# Nanobody substitutions against a C2 domain-containing protein

The target is a C2 domain-containing protein from the IRL clade, and the sequence shown may be just one domain of it. The site spans a patch of strands and adjoining loops, where aromatic and aliphatic side chains mix with basic ones. The binder is a 119-residue nanobody (VHH). All structures and changes in binding are computed, not measured.

Target sequence: MTRNGELKISLITARGFHNNDFIKDVNPYVIVKYTWAQTKVSRVSYAPTVYGTDPWWNDIFYFDTTNNCINVLQMKLYENATHKLIGIADIPLDSVFFVDSVPETDYQIFNDHGVYVGDIYVALAFTPHQED

Starting nanobody: QVQLVESGGGLVQAGGTLKLSCAASGSGFTPVYMAWYRQAPGKQRELVASIEADGDTDYADSVKGRFTISKDNAENTLYLRMNSLKPEDTAVYYCKAYVLRGRPAEEYWGQGTQVTVSS

Residues are numbered sequentially along each chain, not by an antibody scheme. Each design makes one substitution in the parent sequence, meaning the best nanobody so far.

## CDR3 and CDR1 at the target's R43, V41 and Y29

R103W replaces a CDR3 arginine that packs against the target's R43 and Y46, bringing two positive charges close together. The predicted outcome, compared with the parent sequence, is a wash, and arginine stays. Tryptophan rests on target R43 and D59, while binder L100 picks up target V41. Relief of the charge repulsion may be offset by losing Y46.

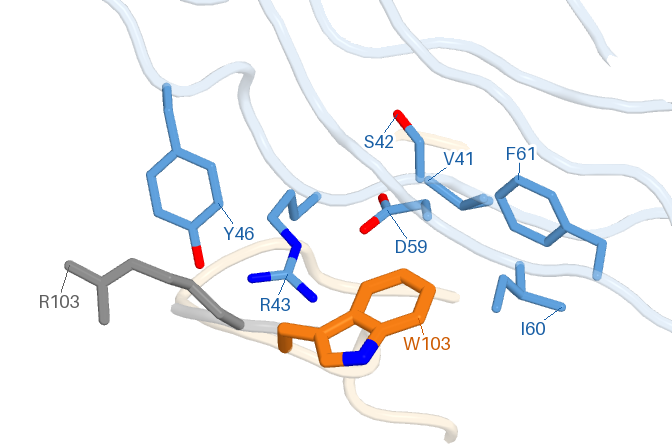
R103W near target R43, Y46 and D59, with the old side chain gray, the new one orange and target residues blue. Each close-up shows one of several predicted models, with close polar atoms joined by dashes; some don't hold up in repeat predictions, and the text doesn't count them.

A105Y enlarges a CDR3 alanine that sits against target V41. It leaves the nanobody a weaker predicted binder and is dropped. The model finds no reliable placement for the complex, so crowding by the ring is only a guess.

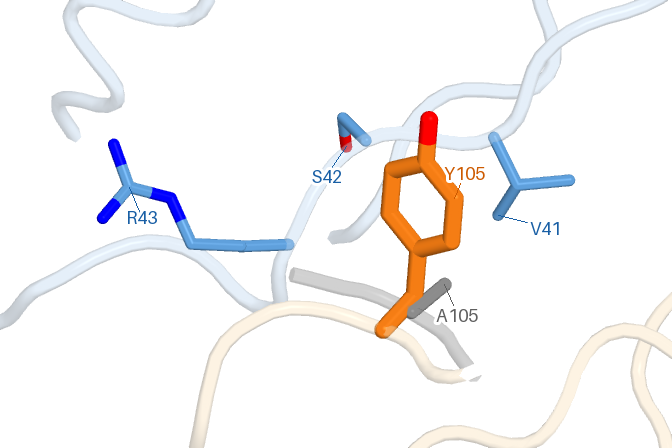
A105Y with target V41, S42 and R43.

V32I adds a carbon to the CDR1 valine lying against target Y29. In this variant, the modelled bond with the target is much weaker than in the parent sequence. Valine may already fill the available space, but the new structure is too uncertain to confirm that.

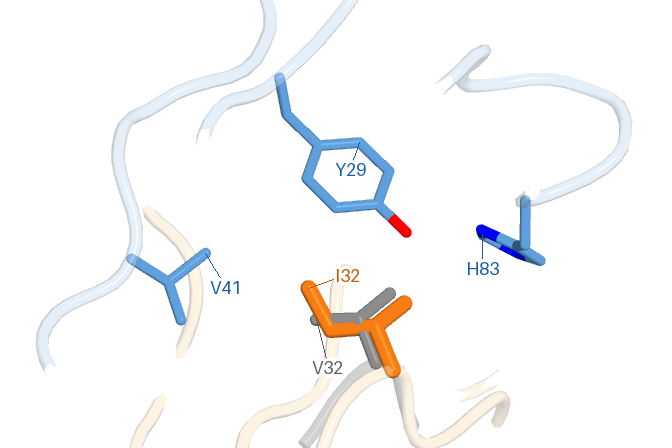
V32I with target Y29, V41 and H83.

## CDR2 at the target's I31, Y78 and H83

A53P changes a CDR2 alanine in contact with target H83. The predicted outcome is a large gain, and this design becomes the parent sequence. Proline packs against target I31 and Y78. Binder D58 now reaches target W36, while binder E52 and R103 give up their packing on target I31 and R43, respectively. The compact ring probably suits this hydrophobic patch, and its restricted backbone may steady the loop.

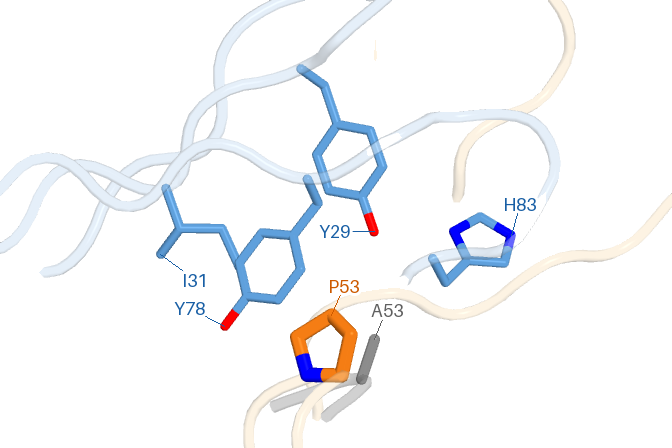
A53P with target Y29, I31, Y78 and H83.

P53E exchanges that proline, seated on target I31 and Y78, for glutamate. It leaves the nanobody a far weaker predicted binder, so proline stays. No dependable binding arrangement emerges. A flexible, charged side chain is plausibly a poor match for the patch, especially beside the binder's acidic E52 and D54.

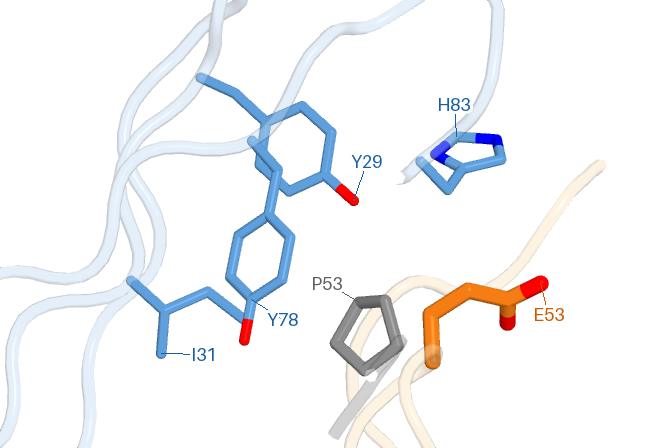
P53E with target Y29, I31, Y78 and H83.

## CDR3 along the target's V41 to V44

L100V shortens the CDR3 leucine that contacts target Y29 and V44. The variant's computed bond with the target is about as strong as the parent's, and leucine is retained. Valine reaches the same partners, which suggests that either aliphatic side chain suffices.

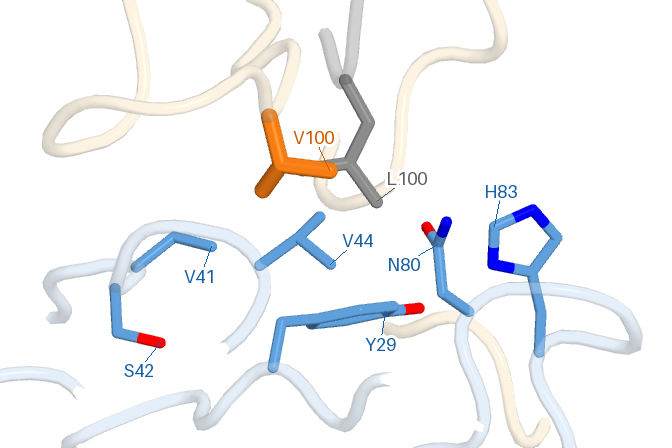
L100V with target Y29, V41, V44 and nearby residues.

A105S adds a hydroxyl to the alanine against target V41. The predicted outcome is a gain, and serine joins P53 in the parent sequence. It keeps the packing and adds a hydrogen bond to the V41 backbone. Binder R103 also forms a backbone-to-backbone hydrogen bond with target V44, though it comes close to the like charge of target R43. A small polar group probably helps fasten CDR3 along this stretch of main chain.

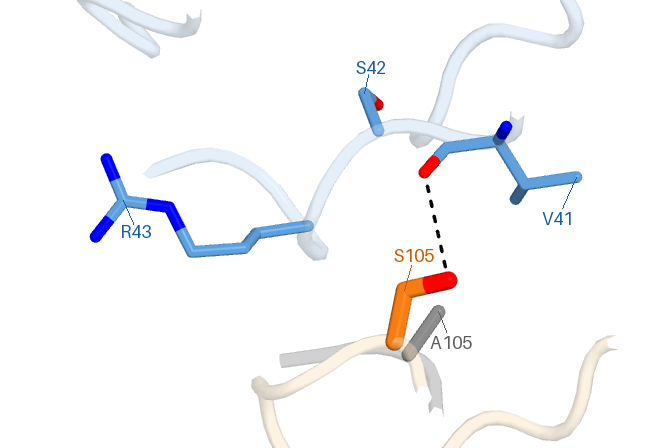
A105S with target V41, S42 and R43.

## Polar and packing contacts across the CDRs

D54N removes the charge from a CDR2 aspartate that, in the current parent, forms a salt bridge with target K76 and both packs against and hydrogen bonds to target Y78. It leaves the nanobody a much weaker predicted binder. Asparagine keeps the Y78 contacts but cannot make the salt bridge, and binder R103 loses its hold on target V44. Negative charge near K76 seems valuable, although the change in CDR3 may share the blame.

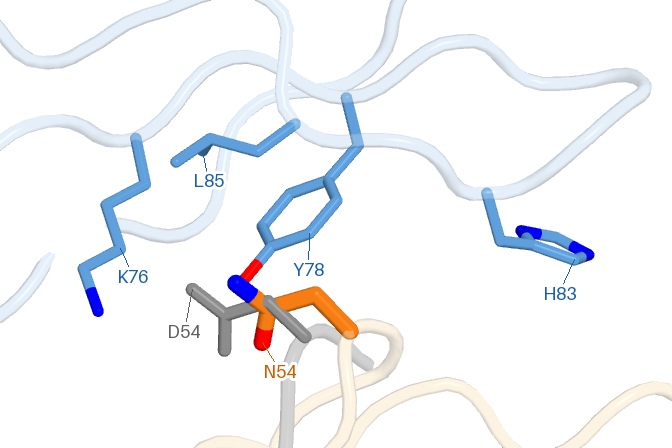
D54N with target K76, Y78, H83 and L85.

T30S takes a methyl group from the CDR1 threonine resting on target H83. In this variant, the predicted bond is weaker than in the parent sequence. Serine hydrogen bonds to H83 instead of packing on it. Binder Y98 loses target K40, and binder R103 loses its main-chain pairing with target V44. The new hydrogen bond apparently does not repay the lost contacts.

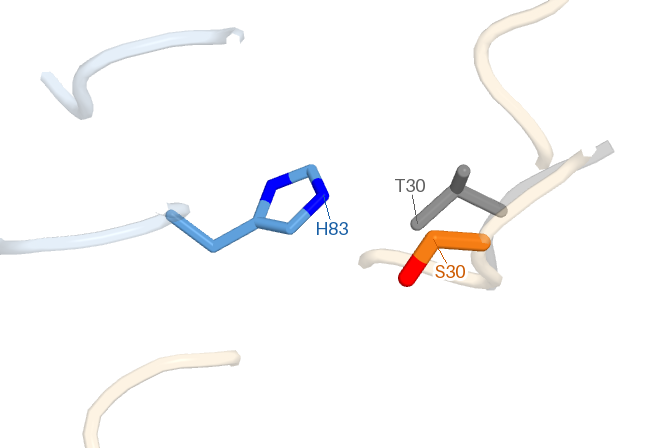
T30S with target H83.

R103F replaces the arginine that now hydrogen bonds to the backbone of target V44, packs on V44 and Y46, and lies near R43. The predicted outcome is a loss. Phenylalanine turns to target R43, D59 and F61, abandoning the V44 bonds. Tryptophan made a similar move with no net change, but in a parent that lacked those bonds, so there may now be more to lose.

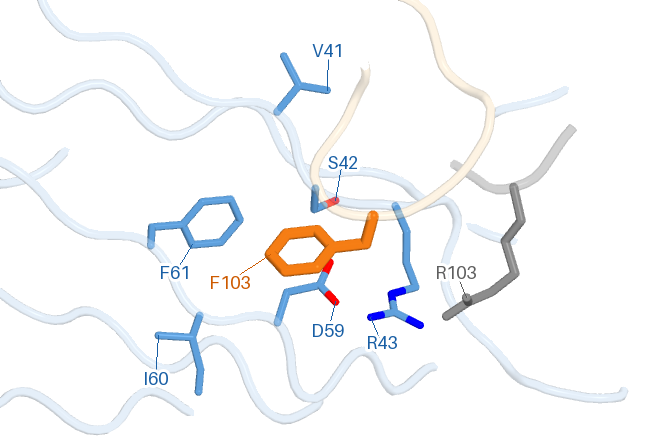
R103F with target R43, D59, F61 and nearby residues, the old binder laid onto the new pose.

P53L puts leucine in place of the proline on target I31 and Y78. It leaves the nanobody a far weaker predicted binder. Leucine contacts target H83, as alanine did, and binder D54 loses its salt bridge to target K76. Added contacts from binder V32 to target V41 and binder E52 to target I31 do not compensate. Hydrophobicity alone seems insufficient here, which points to proline's shape or rigidity.

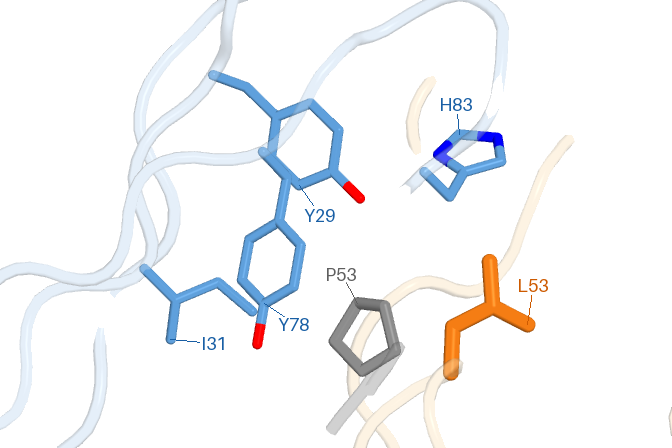
P53L with target Y29, I31, Y78 and H83.

S105Y replaces the serine that packs on target V41 and bonds to its backbone. The variant's modelled bond with the target is weaker than the parent's. Tyrosine still touches V41 but makes no hydrogen bond, and binder R103 loses its packing and main-chain pairing with target V44. Since tyrosine also falls short of alanine, the position probably needs a small residue.

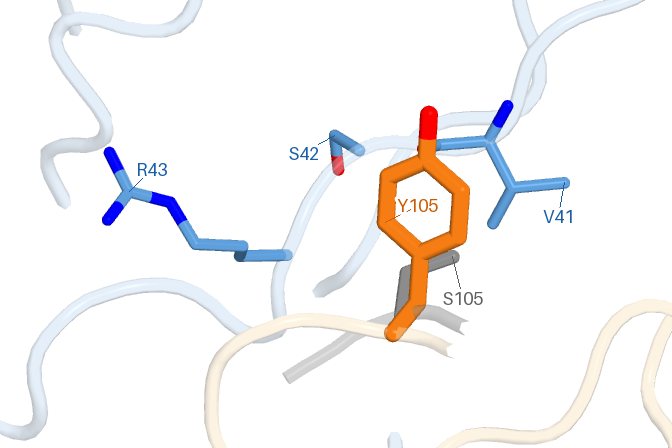
S105Y with target V41, S42 and R43.

Y33L swaps the CDR1 tyrosine on target T39 for an aliphatic side chain. The predicted outcome is a loss. Leucine reaches both T39 and target V41, but binder Y98 parts from target K40, and binder R103 loses its packing and main-chain pairing with target V44. The aromatic ring may help position CDR3 as well as covering T39.

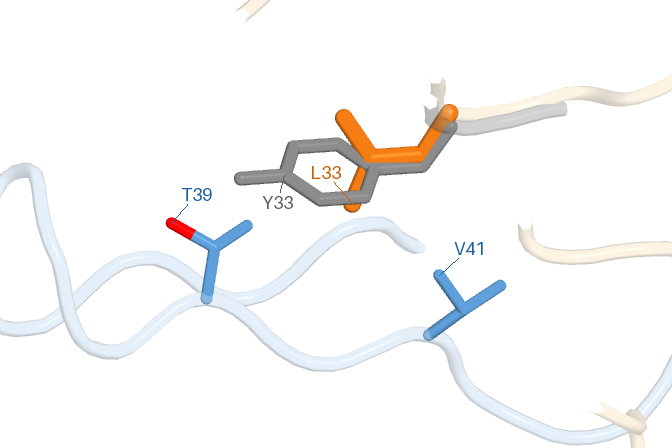
Y33L with target T39 and V41.

## Around the target's W36, R43, T39 and H83

Y59E changes a CDR2 tyrosine that only grazes target W36. It leaves the nanobody about as good a predicted binder, and the parent is kept. Glutamate is just as marginal to the interface, which probably explains why such different chemistry matters so little.

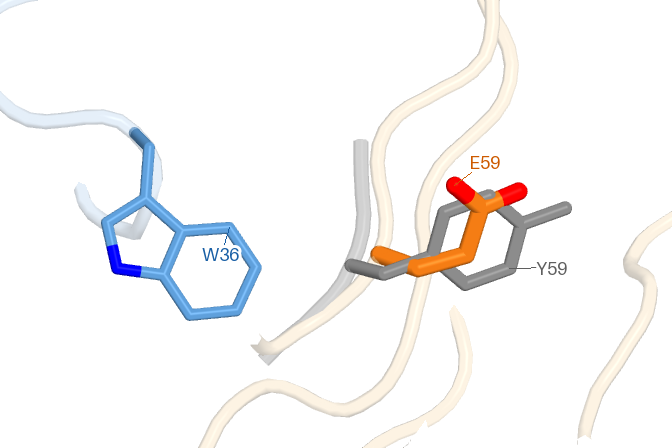
Y59E with target W36.

P104R replaces a CDR3 proline that brushes target R43. The variant's computed bond is about as strong as the parent's, so it is not carried forward. Arginine finds no lasting partner on the target. Binder Y37, in the framework, gains a hydrogen bond to the backbone of target A37, while binder D54 loses its salt bridge to target K76. These changes may cancel.

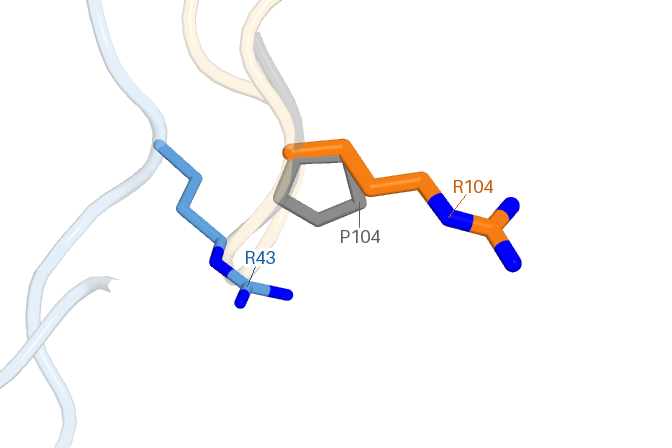
P104R with target R43.

P104V tries a small hydrophobic residue in place of the same proline beside target R43. The predicted outcome is a wash, and proline remains. Valine also makes no consistent contact. Binder Y37 and R103 gain hydrogen bonds to the backbone of target A37 and S45, respectively, and R103 moves away from target R43. Binder D54 loses its polar links to target K76 and Y78. Both position 104 variants thus tolerate losing that salt bridge, so its absence alone may not explain D54N.

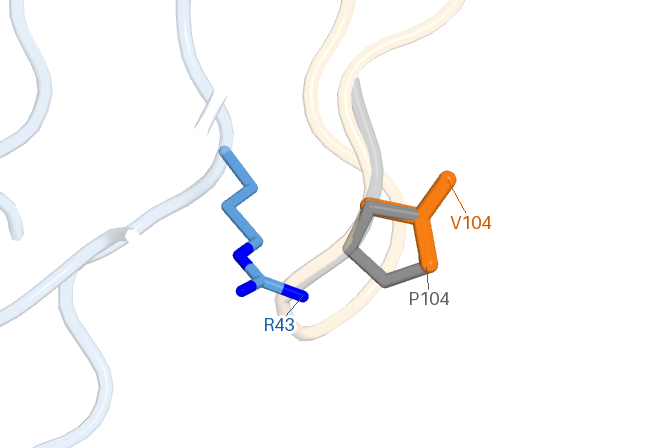
P104V with target R43.

Y33N replaces the tyrosine on target T39 with a small amide. It leaves the nanobody a weaker predicted binder. Asparagine contacts target I31 instead, and binder R103 loses its packing and hydrogen bonds with target V44. As with leucine, removing the ring seems to unsettle CDR3.

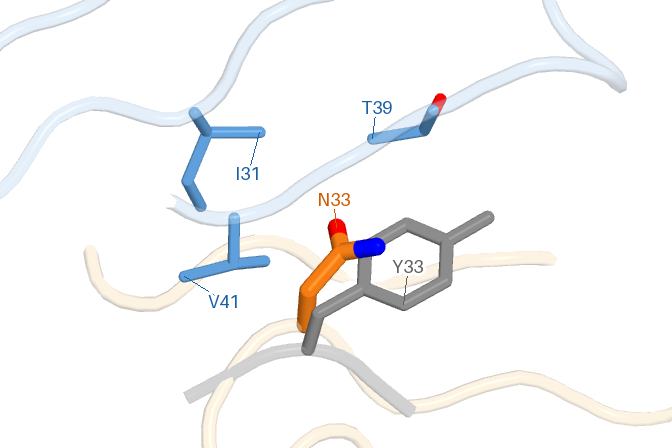
Y33N with target I31, T39 and V41.

T30Q lengthens the side chain that rests on target H83. In this variant, the predicted bond is weaker than in the parent sequence. Glutamine still packs on H83, but binder R103 loses its grip on target V44. Serine and glutamine both lack threonine's branched shape, which may matter, though the local contacts do not explain the effect on CDR3.

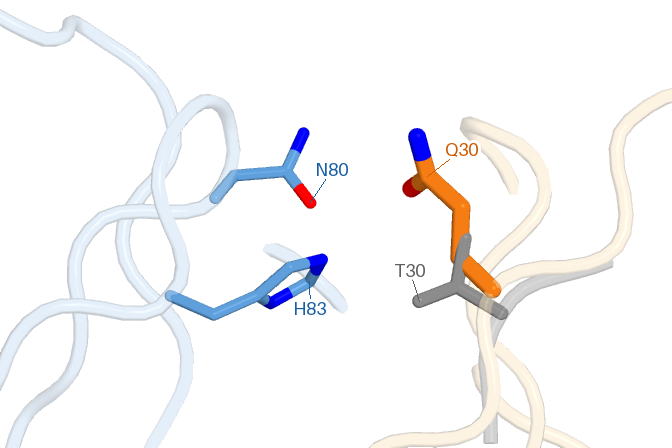
T30Q with target N80 and H83.

## The resulting interface

The best design carries A53P and A105S. It is predicted to bind far better than the starting nanobody, and its interface is modelled with confidence.

Final nanobody: QVQLVESGGGLVQAGGTLKLSCAASGSGFTPVYMAWYRQAPGKQRELVASIEPDGDTDYADSVKGRFTISKDNAENTLYLRMNSLKPEDTAVYYCKAYVLRGRPSEEYWGQGTQVTVSS

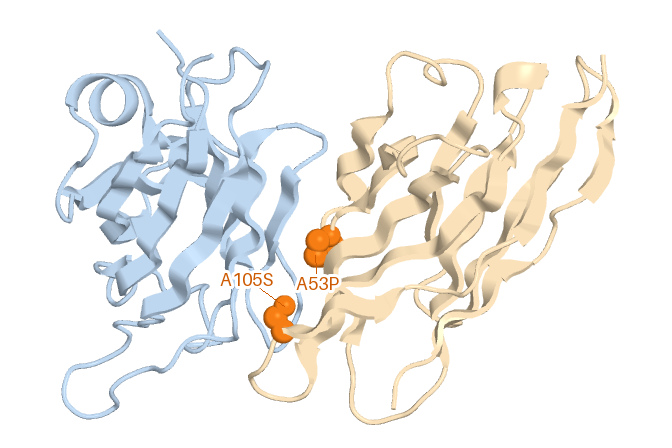
The whole final complex, with the target pale blue, the binder pale orange and the side chains that differ from the start as orange spheres.

In CDR2, the predictions favor proline at 53 against target I31 and Y78, with an acidic residue at 54. Binder E52, D54 and D56 all pair with target K76, and E52 also pairs with target K33. Binder L47, D58 and A60 cover target W36. Of these charged and W36-facing residues, only D54 is tested by substitution.

In CDR3, they favor a small hydrogen-bonding residue at 105 for the backbone of target V41, and either leucine or valine at 100 against target Y29 and V44. Binder Y98 covers target K40 and V41. Arginine at 103 is worth keeping despite nearby target R43, and its main-chain pairing with target V44 disappears in many of the designs predicted to be weaker.

In CDR1, the predictions favor threonine at 30 on target H83, valine at 32 on target Y29 and tyrosine at 33 on target T39. Binder positions 59 and 104 tolerate the changes tried. The changes to avoid are added bulk at binder positions 32 and 105, leucine or glutamate at 53, loss of the charge at 54, serine or glutamine at 30, removal of the ring at 33 and phenylalanine at 103.